# Mutational analysis of a nanobody against a TetR-type protein

## The target and its site

The target is an HTH tetR-type domain-containing protein, a member of a family known for regulating bacterial transcription. The site lies on its helices and presents both acidic and hydrophobic side chains. The binder is a nanobody of 119 residues.

Target sequence: MKPSQAQKSEDKRNLILESGFNLVLRKGFVGVGLQEILKNCNVPKGSFYHHFESKEAFGCVLLEHYISDYEQRLEKLWSNDHSAQDKILSYFDAWIYDEQIQCGWAETCLIVKLAAEVSDLSEDMRLIMDTGTKWLVTKIAHLIEQGVQEGSVYIQAQAPDVAQVIYQMWLGAALLSKLQKDKTPLKQAMQATKFMLNRKS

Starting nanobody sequence: QVQLVESGGGLVQAGGSLRLSCAASGSTPNVFFEGWYRQAPGKQRELVATIFKYGAKNYADSVKGRFTISRDNAKNTVYLQMNSLKPEDTAVYYCRHLQLEGGSFKLYWGQGTQVTVSS

Co-folded model of the target and the binder:
Amino acid sequence: MKPSQAQKSEDKRNLILESGFNLVLRKGFVGVGLQEILKNCNVPKGSFYHHFESKEAFGCVLLEHYISDYEQRLEKLWSNDHSAQDKILSYFDAWIYDEQIQCGWAETCLIVKLAAEVSDLSEDMRLIMDTGTKWLVTKIAHLIEQGVQEGSVYIQAQAPDVAQVIYQMWLGAALLSKLQKDKTPLKQAMQATKFMLNRKS
Amino acid sequence: QVQLVESGGGLVQAGGSLRLSCAASGSTPNVFFEGWYRQAPGKQRELVATIFKYGAKNYADSVKGRFTISRDNAKNTVYLQMNSLKPEDTAVYYCRHLQLEGGSFKLYWGQGTQVTVSS
């Protein structure tokens, strides 16, 4: 059975996206050229514009692909009957280290890498990141609410506010971990997270 | 308000093809996520395919290379082309949209369409 024209086009598009993800993670969005992306994945130089209208359009699709993969990893991580606290802590354990990818999710976070760079450069890319992070915080807040209901989580503030502060702390910890080349900020964020989720009376 | 209506399900022989459609009524300018899920009897609902606003697509491993998700923005419709169908693909298929409305996320589900693949 021969692959269709649509399948061949999708395969090339995915190669370009994978190449771009790795380069953008290292160099940022502005610092990566289209020729570099295509060379890195051995795709002909003329092929980029068959798949993407512009570098910005590529950036938007790249961020969406990252969010989609992230979502799938979360669904797998949380598809069990563990307590809500265990699910929240397991998620942040993955920020520190995930055996399946042999690195931490903090280390590969495109939000940490790109948010400050592109927020003034591309409204569309900013909106994708803003919506994606808000959706993530919403899911964390639901898990906190579930934890309160089942007795595995204790908080002194509203669940959405606690989720937001925890997420902000982990973004800061990820940034500092990159600067220090050290996981200590992430481990400190983990201890603070455990404290914030166990605020009895 | 958004309402999702699936169509295109039915009975098909193994190796056959079906094309599911999910038509959305109402305004969807802030759709973040569109996708297809399926649920076989006695199993949990599982993700089949997703499509994002700017064209990112993803597929469950069990359907890669056989299923294709696409969107027609003029018709406000998302499609799932299902080729080389197997009995294991027998399930109720649900369309789902996630969108941001007035600062809040709204999750919309269709009522589902039955797909039955006979051996």

Numbering runs sequentially along each chain, not by an antibody scheme. Every structure and effect described here comes from computational prediction rather than measurement.

In the starting model, the nanobody's CDR2 loop gathers around target Glu64, with Phe52 against Glu64, Ile67 and Ser68, and Tyr54 reaching Asp124 and Ile128. Phe32 of CDR1 rests on target Ile67, Thr131 and Gly132, while Leu98 and Phe105 of CDR3 meet target Trp135. Each candidate is made from, and compared with, the best design so far, called the template.

## The CDR3 loop

The first candidate carries K106D in CDR3, and its predicted binding surpasses that of the starting design. Neither lysine nor aspartate keeps a steady contact with the target, so the contacts leave the gain unexplained. Reversing the charge could alter the loop's conformation or its longer-range electrostatics. K106D enters the template.

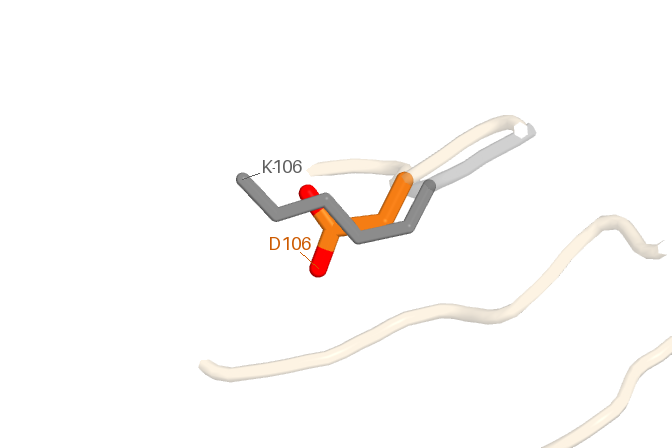
The K106D mutation, with the old side chain gray and the new one orange; target residues, blue in these close-ups, are too distant to appear here. Throughout, dashed lines are the polar contacts of just the one model drawn; the text goes by what most predictions agree on, which may be fewer bonds.

The sequence containing F105K, at the neighbouring position, is predicted to bind far more loosely. Phe105 lies against target Thr131, Lys134 and Trp135, whereas the lysine candidate cannot be placed on the target with confidence. Exchanging a nonpolar ring for a positive charge beside Lys134 plausibly costs packing and adds repulsion. Phe105 stays in the template.

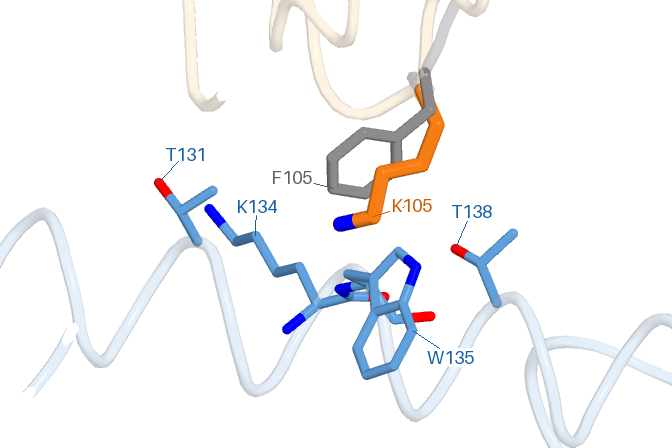
F105K with target Thr131, Lys134, Trp135 and Thr138.

## CDR2 and CDR1 around Glu64 and Ile67

With Y54R in CDR2, the nanobody is expected to bind much more weakly. Tyr54 packs against target Cys60, Glu64, Asp124 and Ile128, and hydrogen bonds to Asp124 and, through its backbone, to Glu64. Arginine might seem suited to these acidic neighbours, yet no reliable binding arrangement emerges. A flexible, charged chain is probably a poor substitute for the rigid ring, and the mutation is discarded.

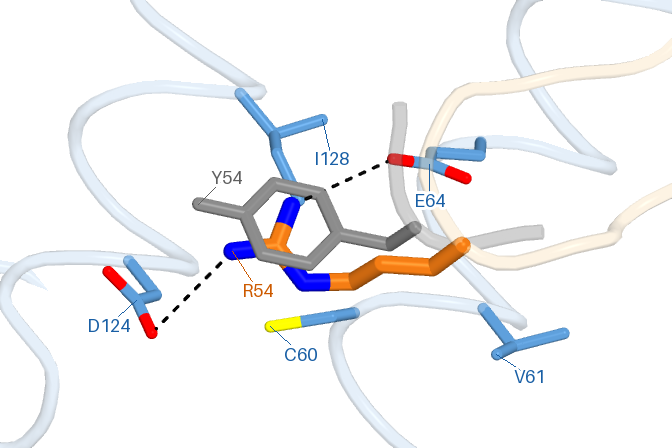
Y54R with target Cys60, Val61, Glu64, Asp124 and Ile128.

Introducing F32N and A56S together sharply lowers predicted affinity. In the template, Phe32 covers target Ile67, Thr131 and Gly132, while Ala56 sits against Glu64 and His65 and makes a backbone hydrogen bond to Glu64. Both replacements put polar groups where nonpolar ones had packed, and the candidate's position on the target becomes uncertain. Either could be responsible, and neither is kept.

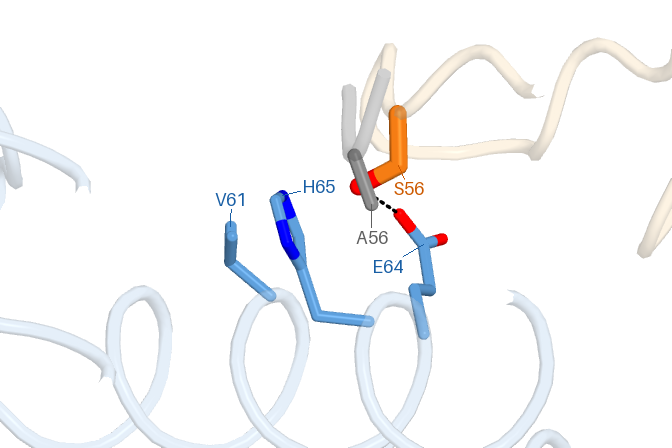
The A56S mutation of this pair, with target Val61, Glu64 and His65.

Pairing Y54R with A56V renders the nanobody far less potent at binding, by prediction. Here Arg54 forms a salt bridge with target Glu64 and still touches Cys60 and Ile128, but no longer engages Asp124. Val56 packs against Glu64 and His65, although the backbone hydrogen bonds to Glu64 from nanobody positions 53, 55 and 56 disappear. Nanobody Asn58 and Tyr59 gain contacts around target Ser68 and Gln72. These and the salt bridge apparently cannot make up for the disrupted backbone bonding, and the template is unchanged.

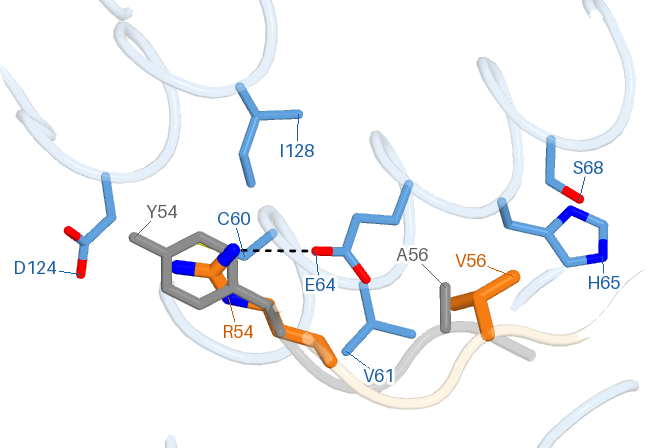
Y54R and A56V with target Cys60, Val61, Glu64, His65, Ser68, Asp124 and Ile128.

Computed binding by the A56Q candidate trails that of the template. Glutamine preserves the contacts of alanine, reaches target Val61 and adds a hydrogen bond to His65, so the contacts alone do not account for the decline. One possibility is that confining a long polar side chain here costs more than its new interactions return. Ala56 is retained.

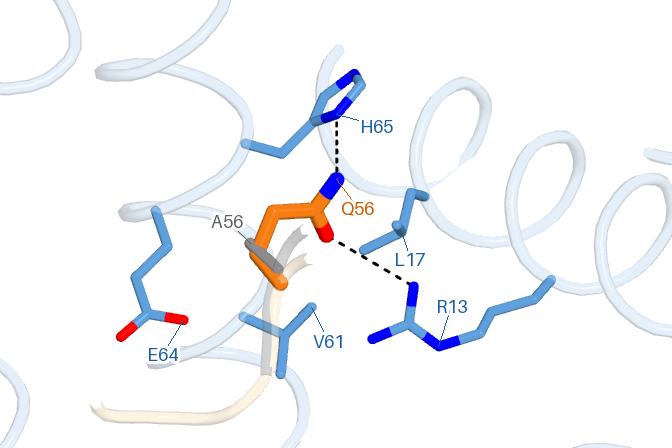
A56Q with target Arg13, Leu17, Val61, Glu64 and His65.

The sequence containing Y54D and G55D is modelled as binding far more loosely. It gives up the tyrosine ring and replaces a glycine whose backbone hydrogen bonds to target Glu64, and no dependable complex results. Added carboxylates near Glu64 and Asp124 would be expected to repel them, and losing glycine may also strain the loop. These effects cannot be separated, and both mutations are dropped.

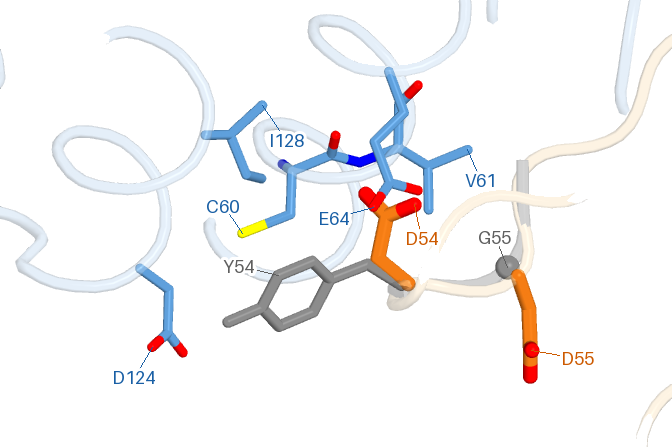
Y54D and G55D, laid onto the template's pose, with target Cys60, Val61, Glu64, Asp124 and Ile128.

With Y54A alone, the nanobody is predicted to bind less tightly than the template. Alanine keeps the backbone hydrogen bond to target Glu64 and some packing with Cys60 and Glu64, but cannot reach Asp124 or Ile128. Nanobody Phe32 also loses touch with target Gly132. The decline is milder than with arginine, suggesting that a small neutral residue merely forfeits the ring's contribution, while a long charged one also disturbs the fit. Tyr54 remains.

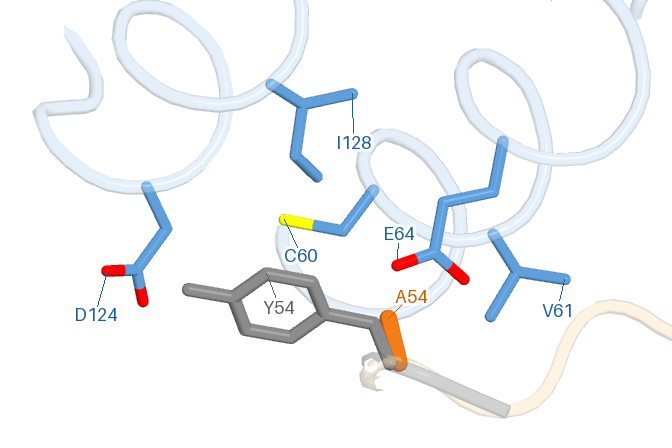
Y54A with target Cys60, Val61, Glu64, Asp124 and Ile128.

## CDR3 and CDR1 around Trp135

Introducing G103R into CDR3 raises predicted affinity. Like the glycine it replaces, Arg103 has no persistent target contact in this model. Elsewhere, nanobody Leu100 now packs against target Thr131, and nanobody Asn58 against target Gln72. The benefit may therefore be indirect, perhaps because replacing a flexible glycine changes how the loop settles. G103R joins K106D in the template.

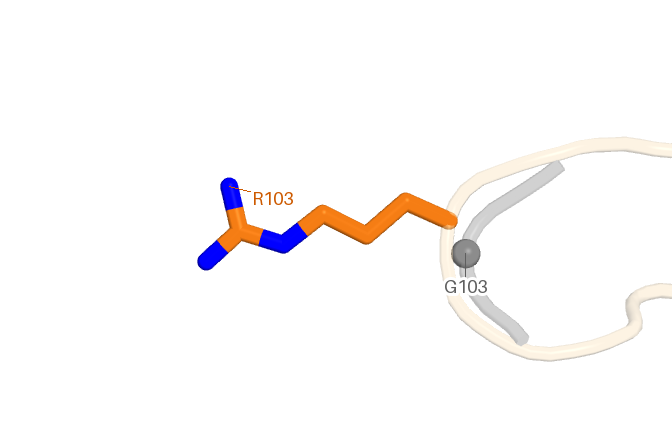
G103R, with no target residue near enough to be drawn.

Together, L98A and F105V render the nanobody more potent at binding in the prediction. Ala98 gives up leucine's contact with target Trp135. Val105 keeps its own contact with Trp135, loses those with Thr131 and Lys134, and gains a backbone hydrogen bond to Thr138.

The surroundings adjust as well. Nanobody Phe33 meets Trp135, Leu100 moves from Thr131 to Lys134, and Arg103 now forms a salt bridge with target Asp161, while Asn58 stops packing against Gln72. Smaller nonpolar side chains may let the loops reseat around the tryptophan, although neither mutation can be credited alone. Both are carried forward.

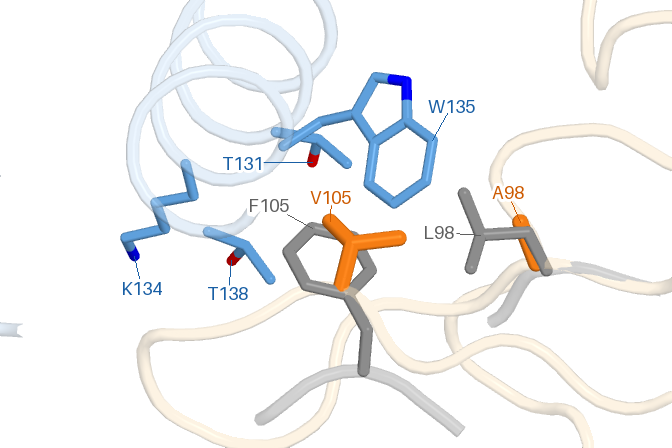
F105V and L98A with target Thr131, Lys134, Trp135 and Thr138.

Predicted binding by the F32L candidate falls short of the new template's. By now Phe32 spans target Ile67, Thr131, Gly132 and Trp135, whereas leucine reaches only Thr131 and Trp135. Hydrophobicity alone thus seems insufficient, and the broad aromatic ring is probably what bridges this surface. Phe32 is kept.

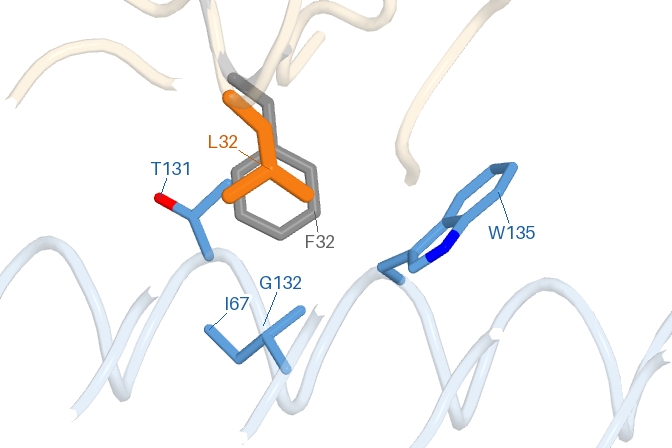
F32L with target Ile67, Thr131, Gly132 and Trp135.

## The CDR2 loop and the margins of the interface

The sequence containing K53S and A56V is expected to bind far more loosely. Both original residues hydrogen bond to target Glu64 through their backbones, and the candidate has no well-defined placement. Branched valine may crowd the loop, and removing lysine may weaken attraction to this acidic region, but their shares are unknown. The pair is set aside.

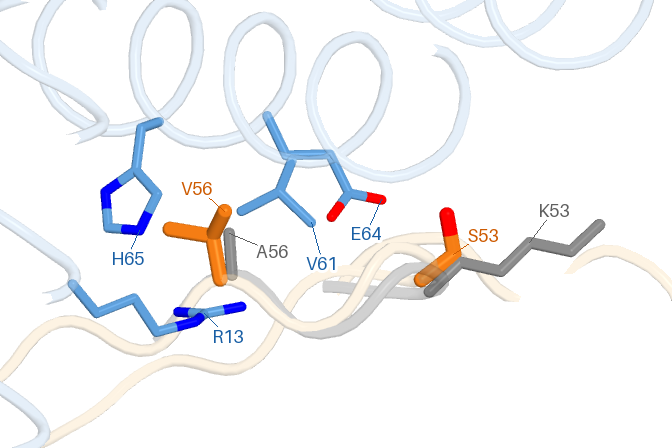
A56V and K53S, laid onto the template's pose, with target Arg13, Val61, Glu64 and His65.

With F52Y and Y54R, the nanobody binds much more weakly in the prediction. Its pose shifts: whereas Phe52 lay against target Glu64, Ile67 and Ser68, Tyr52 hydrogen bonds to Glu64 and occupies the Cys60, Asp124 and Ile128 surface formerly held by Tyr54. Arg54 moves to target Glu123 and Asp124, and nanobody Lys53 loses its backbone bond to Glu64. The shift hints that this surface prefers an aromatic ring. Since Y54R is unfavorable alone, little can be concluded about F52Y, and neither is adopted.

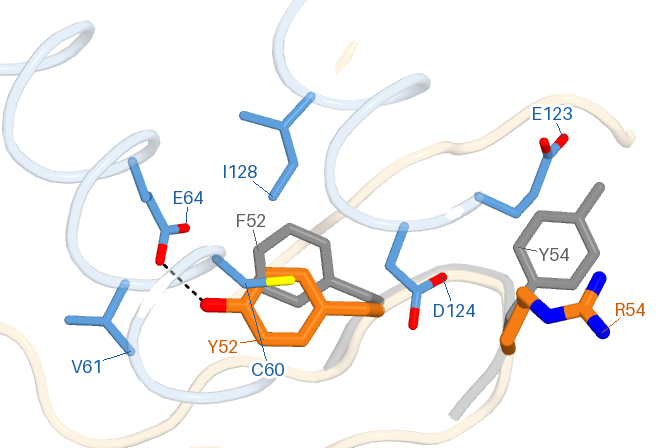
Y54R and F52Y, with the template laid onto the new pose, beside target Cys60, Val61, Glu64, Glu123, Asp124 and Ile128.

Introducing A56V with the CDR3 mutation L107F lowers predicted affinity. Val56 adds contact with target Val61, but positions 55 and 56 lose their backbone bonds to Glu64, and Tyr54 disengages from Asp124. Phe107 only grazes target Trp135, against which leucine had packed. New contacts from nanobody Leu47, Asn58 and Tyr59 to target Glu71 and Gln72 do not appear to compensate. The CDR2 changes echo those of the Y54R and A56V candidate, suggesting that valine displaces the loop, though L107F may contribute to the decline. The template stands.

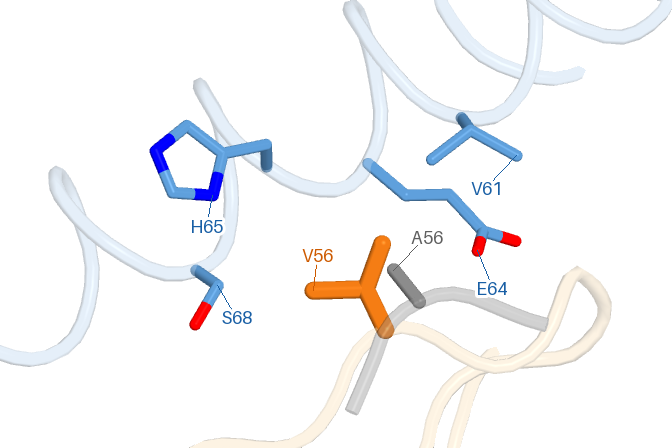
The A56V mutation of this pair, with target Val61, Glu64, His65 and Ser68.

N30R in CDR1 leaves the nanobody neither more nor less potent at binding, as far as the prediction can tell. Neither asparagine nor arginine holds a lasting contact with the target, consistent with a position outside the interface. Asn30 is retained.

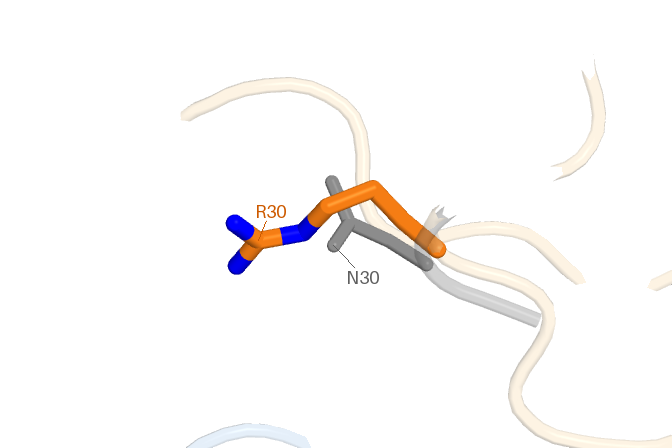
N30R, with no target residue within drawing range.

## The interface as a whole

The best design combines L98A, G103R, F105V and K106D, all in CDR3. Its interface is modelled with confidence, and it is predicted to bind far better than the starting nanobody.

Final nanobody sequence: QVQLVESGGGLVQAGGSLRLSCAASGSTPNVFFEGWYRQAPGKQRELVATIFKYGAKNYADSVKGRFTISRDNAKNTVYLQMNSLKPEDTAVYYCRHAQLEGRSVDLYWGQGTQVTVSS

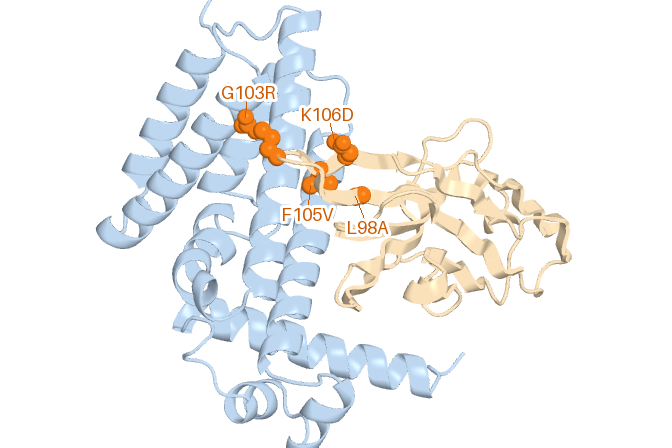
The final complex, with the target pale blue, the nanobody pale orange and the side chains that differ from the start as orange spheres.

The predictions favor a CDR2 loop whose backbone, from Lys53 to Ala56, hydrogen bonds to target Glu64, with glycine kept at position 55 and a small alanine at 56. Aromatic rings carry much of the packing: Tyr54 against Cys60, Asp124 and Ile128, Phe52 against Ile67 and Ser68, and Phe32 between Ile67 and Trp135.

Around target Trp135, they favor nonpolar contact from Phe33, Val105 and Leu107, with the compact Ala98 and Val105 taken as a pair. At the margins, they favor Arg103, which finally pairs with target Asp161, and Asp106, whose benefit remains unexplained. They disfavor charge at nanobody position 54, lysine at 105, bulkier residues at 56 and loss of the ring at 32. Added contacts are no assurance of better predicted binding, particularly when they come at the expense of the backbone hydrogen bonds to Glu64.